A minibinder for an acyl dehydratase

The starting design is a helical minibinder of 74 residues that rests its first and second helices against strands and a loop of its target, an acyl dehydratase from a Rhodospirillaceae bacterium. All structures and binding outcomes here are computer predictions, not measurements.

Target sequence: MRYFEDIQIGDEQSFGKYSITEEEIIDFGKKFDPQPFHTDKEKAKTSAIGTLIASGWHTCAIFMRLFVDEYLDGGNGMPSPGVDNISWLKPVKPGDTLSVRVTVSSIRRSKSKPNRGIIKNFCEVINQNHETVLTMYTNGFVPVKNPVNITK

Starting binder sequence: SELERKLERAAVKALRVAEILERLHGRPLTEEEAEEVVESAMRGQGVSEEDIERFVAEGLAYLRSQGLEIVPDN

Predicted starting complex, target first:
Amino acid sequence: MRYFEDIQIGDEQSFGKYSITEEEIIDFGKKFDPQPFHTDKEKAKTSAIGTLIASGWHTCAIFMRLFVDEYLDGGNGMPSPGVDNISWLKPVKPGDTLSVRVTVSSIRRSKSKPNRGIIKNFCEVINQNHETVLTMYTNGFVPVKNPVNITK
Amino acid sequence: SELERKLERAAVKALRVAEILERLHGRPLTEEEAEEVVESAMRGQGVSEEDIERFVAEGLAYLRSQGLEIVPDN
Repeated sequence: MRYFEDIQIGDEQSFGKYSITEEEIIDFGKKFDPQPFHTDKEKAKTSAIGTLIASGWHTCAIFMRLFVDEYLDGGNGMPSPGVDNISWLKPVKPGDTLSVRVTVSSIRRSKSKPNRGIIKNFCEVINQNHETVLTMYTNGFVPVKNPVNITK
Repeated sequence: SELERKLERAAVKALRVAEILERLHGRPLTEEEAEEVVESAMRGQGVSEEDIERFVAEGLAYLRSQGLEIVPDN
């Protein structure tokens, strides 16, 4: 278990390997983002994009899978306060292999809960060519090991 | 003194981390962000919370002295 006291801004971790298939791109698109260039290989050829690509939301789901599997410490039952500044920087295509890099960009104590640290991570999804395809900031909680009542 | 050595090591790390974050964010850090970097670096060196509060402003001044652009929070 990582505690607030063990985490420094700038800490970096890289992890994960997810190979995305054409079939799953189409299945996700049909269910959640049924634009032609996510669902139909032939229609994608005549679109402005010119080829079948994964929904940006699919890339977010892959990120979350890898994040849960490799970064989050078994879940603490507390809901995340959300994510910020999602940017889809490059298309994700059938056969791409995706990994994640996480850099701690903020770590502070909760003003209202002295045993709780608040962490913000700059997160990058990176393809097999070492190109960043997605960035976002995730927000989460970590326990404080030696809580001191900080009145602010 | 031991505190001075801790503060010196924290300052060097804070500058490196601030430069990394500036690159990742694609913009200069705000004062609040830079202060958090300095505080985190001090904490990583075992500096007490009381001393962190005392010396964060000096840490911020050090970052500026090294050429780091730091912008207002608003």

Along the binder's first helix, Lys13 hydrogen-bonds to target Gln8, Val17 lies against target Ile9 and Gly10, Leu21 against target Ser105, and Leu24 against target Thr103 and Phe122. Binder His25 leans on target Tyr137 and hydrogen-bonds to it. From the second helix, Glu36 hydrogen-bonds to target Ser106, Ser40 touches target Ile9 and hydrogen-bonds to its backbone, and Arg43 rests on target Phe4.

Each variant is made from, and compared with, the best design so far, called the incumbent. Replacements are always in the binder.

Is a variant with lysine in place of Arg54 and alanine in place of Ser65 worth synthesizing for tighter binding?

Result: Probably not; predicted binding looks unchanged. Both positions are on the third helix, and neither has a lasting contact with the target before or after. The starting design remains the incumbent.

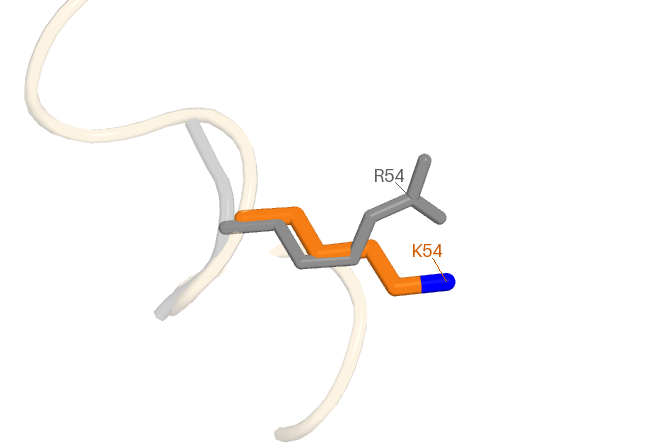
Lysine (orange) in place of binder Arg54 (gray), with no target residue near enough to appear in the blue used for the target in close-ups. These views use one predicted model apiece and draw its polar contacts as dashes; only those that persist from model to model count as bonds in the text.

Weaker or stronger: the binder with phenylalanine in place of Lys13?

Result: Much weaker, by prediction. Lysine on the first helix donates a hydrogen bond to target Gln8, whereas the variant cannot be placed reliably on the target. A bulky ring with no polar group may be a poor neighbour for that amide. The replacement is dropped.

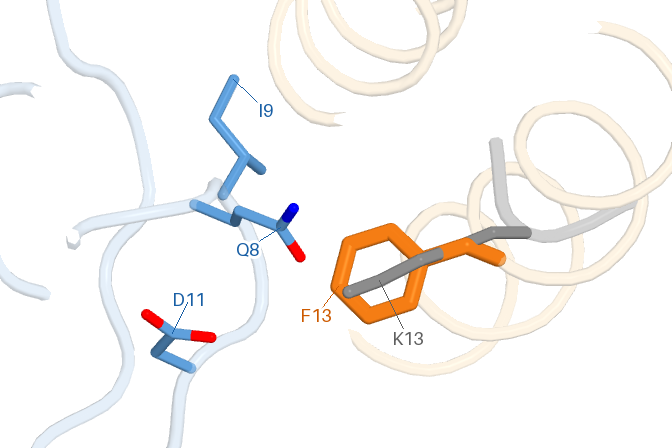
Phenylalanine in place of binder Lys13, with target Gln8, Ile9 and Asp11.

How does arginine in place of Glu31 affect the binder's recognition of the target?

Result: Predicted recognition is essentially the same. The charge reverses at a second-helix position where neither side chain steadily meets the target, which probably explains the indifference. The incumbent stays.

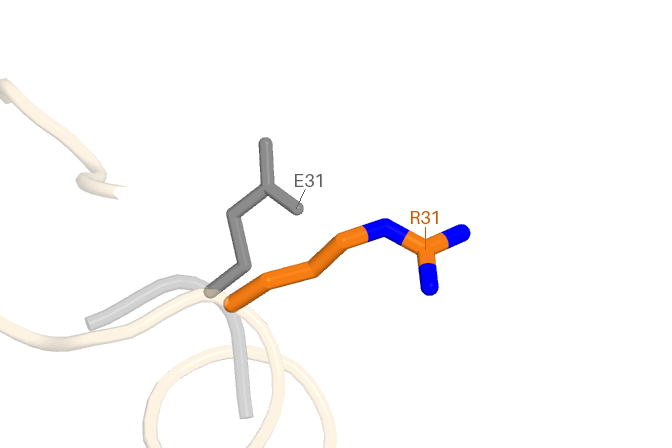
Arginine in place of binder Glu31, with no target residue close enough to draw.

Good or bad for binding: lysine in place of both Ile20 and Arg54?

Result: Good, with a large predicted gain. Ile20, on the first helix, has no steady partner, but Lys20 forms a salt bridge with target Glu12, its long side chain carrying a positive charge to the carboxylate. Position 54 still makes no lasting contact, and lysine there was part of an earlier neutral variant, so the bridge is the likely cause, though it is not tested alone. Both replacements enter the new incumbent.

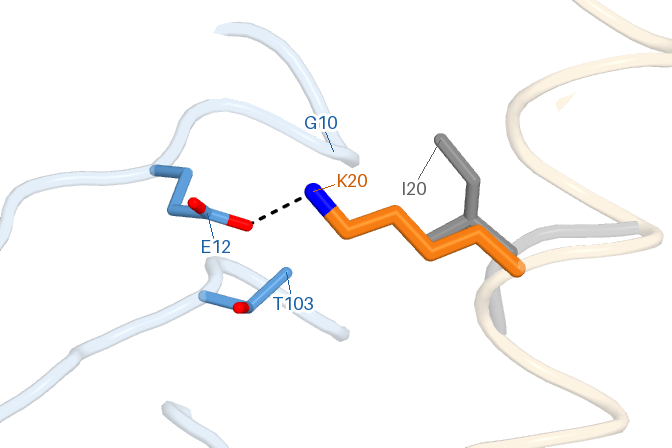
Lysine in place of binder Ile20, with target Gly10, Glu12 and Thr103.

If tighter binding is the goal, is proline in place of Arg43 worth making?

Result: No, it is predicted to bind far worse. Arg43 lies against target Phe4, and with proline no dependable binding position emerges. Proline lacks both arginine's reach and the backbone hydrogen that supports a helix, so it may lose the contact and distort the second helix too. Arg43 is kept.

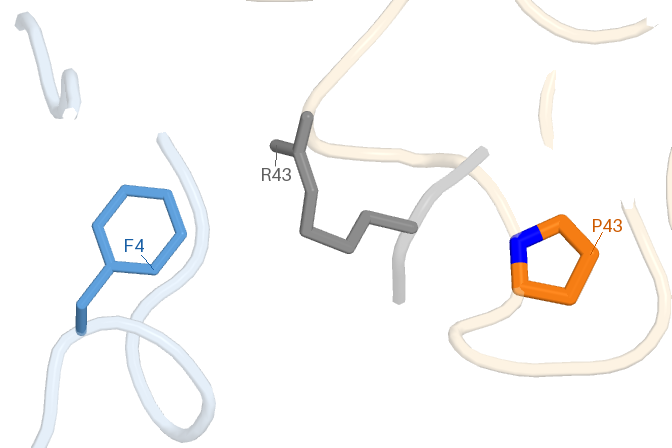
Proline in place of binder Arg43, overlaid on the earlier design's pose beside target Phe4.

Is binding weaker or stronger with methionine in place of Lys13 and proline in place of Gly46?

Result: Far weaker in the prediction. Met13 loses the hydrogen bond to target Gln8, and the binder shifts on the target. Position 46, in a loop, has no steady contact either way, but exchanging flexible glycine for rigid proline could strain the turn. Either replacement might be responsible, and neither is kept.

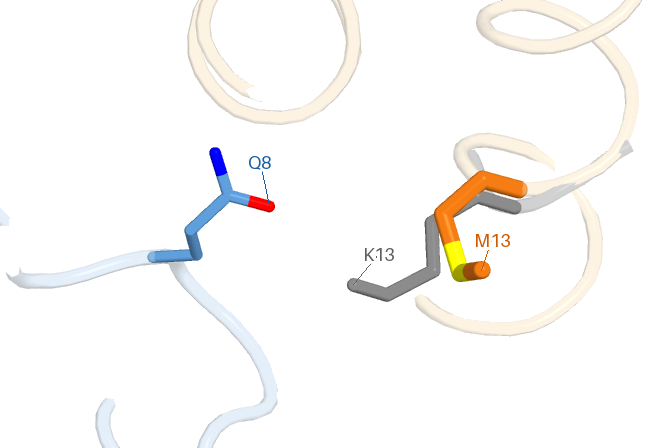
Methionine in place of binder Lys13, with target Gln8.

What does methionine in place of Glu36 do to recognition of the target?

Result: Predicted recognition suffers greatly. The second-helix glutamate hydrogen-bonds to target Ser106, while methionine lies against target Arg108 instead. That new packing apparently cannot make up for a carboxylate suited to the serine hydroxyl. Glu36 stays.

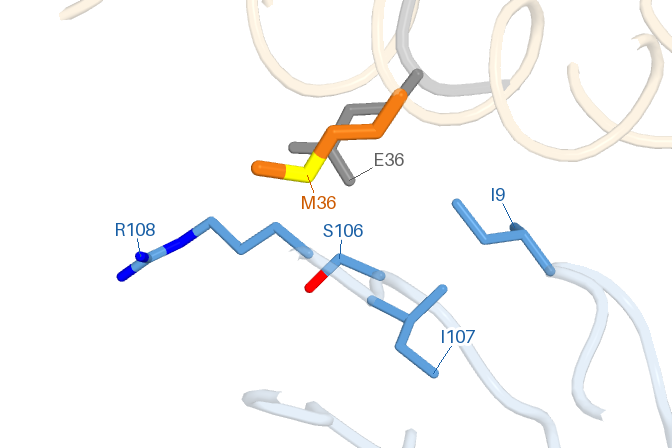
Methionine in place of binder Glu36, with target Ile9, Ser106, Ile107 and Arg108.

Is it good or bad for binding to put arginine in place of Glu32, leucine in place of both Val38 and Gly59, and phenylalanine in place of Tyr62?

Result: Neither; computed binding is about the same. These positions on the second and third helices hold no steady target contact in either design, which may be why the changes in charge and size are tolerated together. None is carried forward.

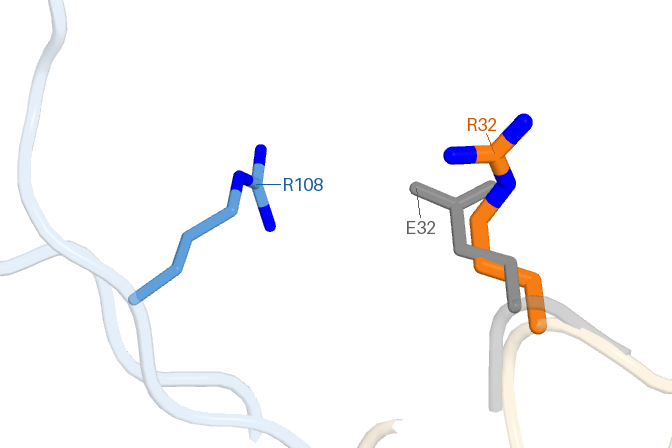
Arginine in place of binder Glu32, with target Arg108.

Would leucine in place of Ala41 be worth synthesizing for a tighter binder?

Result: Yes, likely worth it, as predicted binding improves. Alanine on the second helix has no steady contact, while the longer leucine just grazes target Gln8 and Ile9. It may fill space at the edge of the interface or steady the helices, though so light a touch does not settle the reason. This variant becomes the incumbent.

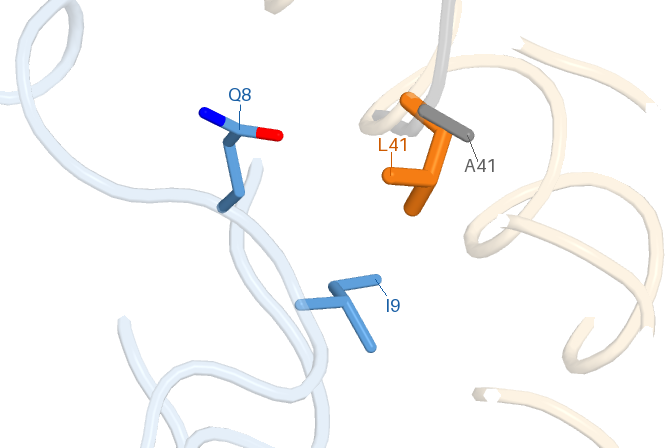
Leucine in place of binder Ala41, with target Gln8 and Ile9.

Weaker or stronger: the binder with glutamine in place of Glu4?

Result: Neither, according to the prediction. A negative charge disappears near the start of the first helix, where neither the acid nor the amide engages the target. The incumbent is unchanged.

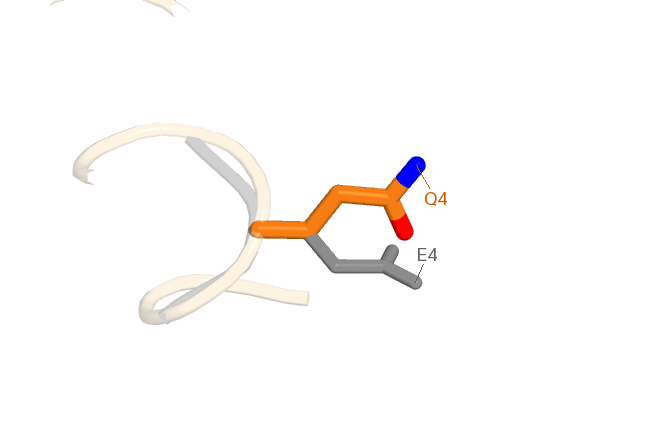
Glutamine in place of binder Glu4, with no target residue within drawing distance.

How is recognition affected by tyrosine in place of Lys6, asparagine in place of Lys20, threonine in place of Leu21 and asparagine in place of Ser48?

Result: Recognition is predicted to suffer badly. In the incumbent, Lys20 pairs with target Glu12 and Leu21 rests on target Ser105, while Lys6 on the same helix and Ser48 in a loop have no steady partners. The variant finds no convincing fit. Losing the charge at 20 and the nonpolar bulk at 21 is a plausible cause, but the effects cannot be separated here. All are discarded.

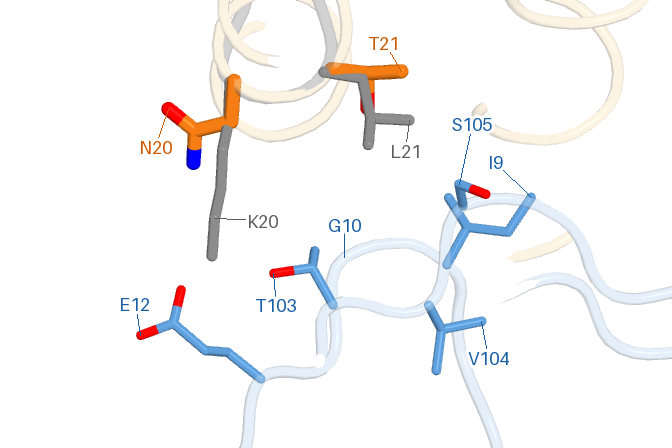
Threonine in place of binder Leu21 and asparagine in place of Lys20, overlaid on the earlier pose with target residues including Glu12, Thr103 and Ser105.

Good or bad for binding: glutamine in place of Glu4, arginine in place of both Glu19 and Glu31, and valine in place of Glu69?

Result: Good; modelled binding improves. Positions 4 and 19 on the first helix, 31 on the second and 69 in a loop make no lasting target contact before or after, so contacts do not explain the gain. The binder becomes considerably less negative, which might matter. The replacements at 4 and 31 were each neutral alone, but no single change can be credited. All four pass into the new incumbent.

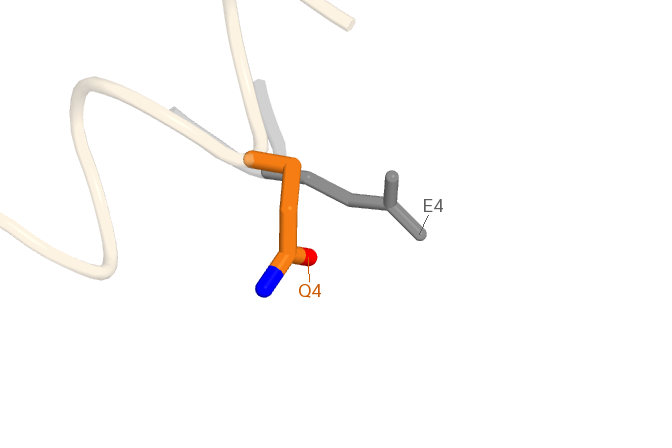
Glutamine in place of binder Glu4, with no target residue near enough to show.

Is a variant with tyrosine in place of Lys20 worth making to tighten binding?

Result: No, it is expected to bind far worse. Lysine supplies the salt bridge to target Glu12, and with tyrosine the binder has no reliable placement. Since uncharged isoleucine also accompanies poorer predictions, this site seems to call for positive charge more than bulk. Lys20 is retained.

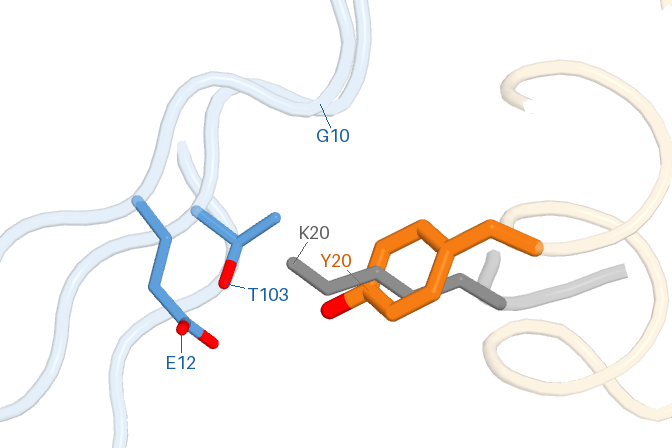
Tyrosine in place of binder Lys20, with target Gly10, Glu12 and Thr103.

Does alanine in place of Leu21 make binding weaker or stronger?

Result: Much weaker, as computed. Leucine covers target Ser105, and trimming it to a methyl group leaves the bound arrangement uncertain. Alanine suits helices well, so lost packing is a likelier reason than a broken first helix. The incumbent keeps Leu21.

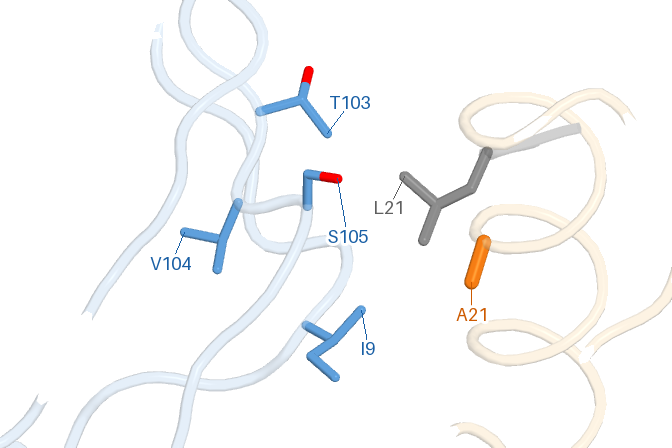
Alanine in place of binder Leu21, with target Ile9, Thr103, Val104 and Ser105.

What happens to recognition with isoleucine in place of both Leu21 and Ser40, methionine in place of Glu36 and serine in place of Arg43?

Result: Modelled recognition falls sharply. The incumbent uses Leu21 and Arg43 to rest on target Ser105 and Phe4, and Glu36 and Ser40 to hydrogen-bond with target Ser106 and the Ile9 backbone. The variant yields no trustworthy complex. Methionine at 36 was already damaging alone, and an isoleucine side chain at 40 cannot hydrogen-bond, but each replacement's share is unknown. None is adopted.

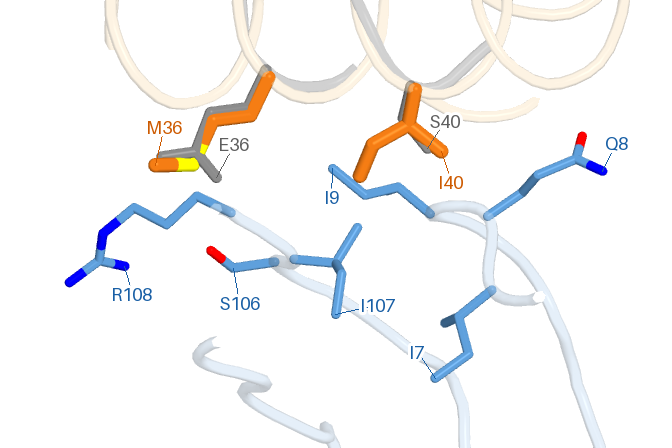
Isoleucine in place of binder Ser40 and methionine in place of Glu36, overlaid on the earlier pose with target residues including Ile9, Ser106 and Arg108.

Good or bad for binding: proline in place of Lys20, tyrosine in place of Leu24, aspartate in place of Glu36 and isoleucine in place of Leu41?

Result: Bad, with a large predicted loss. Beforehand, Lys20 pairs with target Glu12, Leu24 sits against target Thr103 and Phe122, Glu36 bonds to target Ser106, and Leu41 brushes target Gln8 and Ile9. Afterwards the binder's position is unresolved. Proline removes the charge and may kink the first helix, tyrosine may crowd its site, and aspartate may fall short of its partner, but none is tested separately. The incumbent stands.

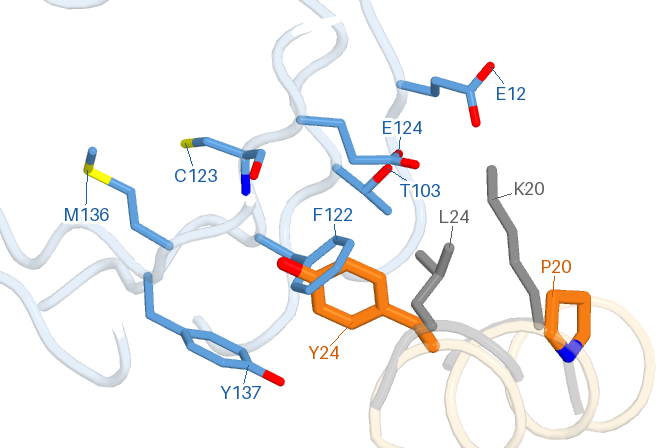
Tyrosine in place of binder Leu24 and proline in place of Lys20, overlaid on the earlier pose with target residues including Glu12, Thr103, Phe122 and Tyr137.

For tighter binding, is it worth synthesizing a variant with phenylalanine in place of Val17 and tryptophan in place of His25?

Result: No, predicted binding is far worse. On the first helix, Val17 fits against target Ile9 and Gly10, and His25 both touches and hydrogen-bonds to target Tyr137. With the larger rings, no credible docking appears. They may hold the helix away from the target, although either could be the cause. Both are rejected.

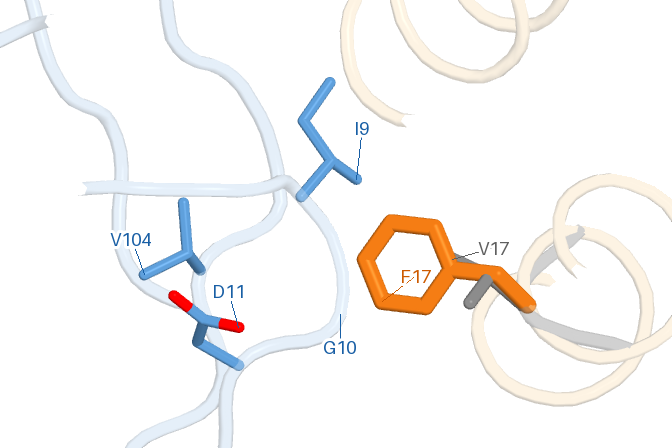
Phenylalanine in place of binder Val17, overlaid on the earlier pose with target Ile9, Gly10, Asp11 and Val104.

The best design overall is the incumbent carrying Gln4, Arg19, Lys20, Arg31, Leu41, Lys54 and Val69. It is predicted to bind far better than the starting design, and its interface is modelled with confidence.

Final binder sequence: SELQRKLERAAVKALRVARKLERLHGRPLTREEAEEVVESLMRGQGVSEEDIEKFVAEGLAYLRSQGLVIVPDN

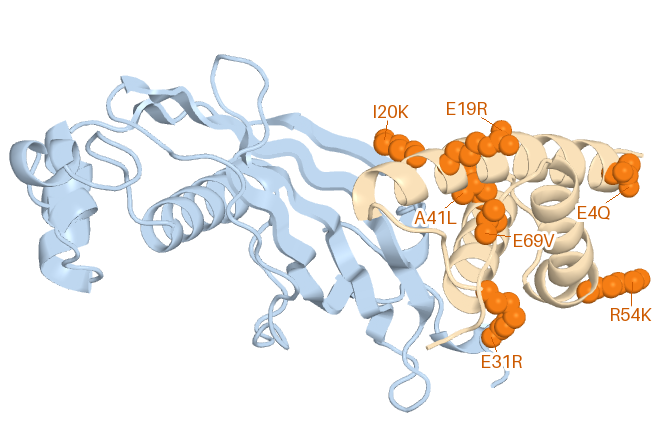
The whole final complex, with the target pale blue, the binder pale orange and the side chains that differ from the start as orange spheres.

Against this target, the predictions favor a first helix that combines nonpolar packing with well-placed polar groups. That means compact Val17 against target Ile9 and Gly10, positively charged Lys20 opposite target Glu12, a leucine-sized side chain at 21 over target Ser105, Leu24 against target Thr103 and Phe122, and a hydrogen-bonding ring, His25, at target Tyr137. On the second helix they favor a hydrogen-bond acceptor such as Glu36 for target Ser106, Val37 and small polar Ser40 at target Ile9, and long Arg43 against target Phe4.

Single replacements support the choices at binder positions 20, 21, 36 and 43, as well as leucine at the margin at 41. The others rest on modelled contacts or combined changes. Fewer acidic residues away from the interface may also help, for reasons the contacts leave open.

The predictions argue against removing the binder's charge at 20, shrinking 21 or making 36 nonpolar. Nonpolar replacements at 13 also deserve caution, although Lys13 is not among the final design's steady contacts. Avoid proline in the contacting helices and large aromatic replacements on the binding face, since every variant containing either is predicted to bind far worse.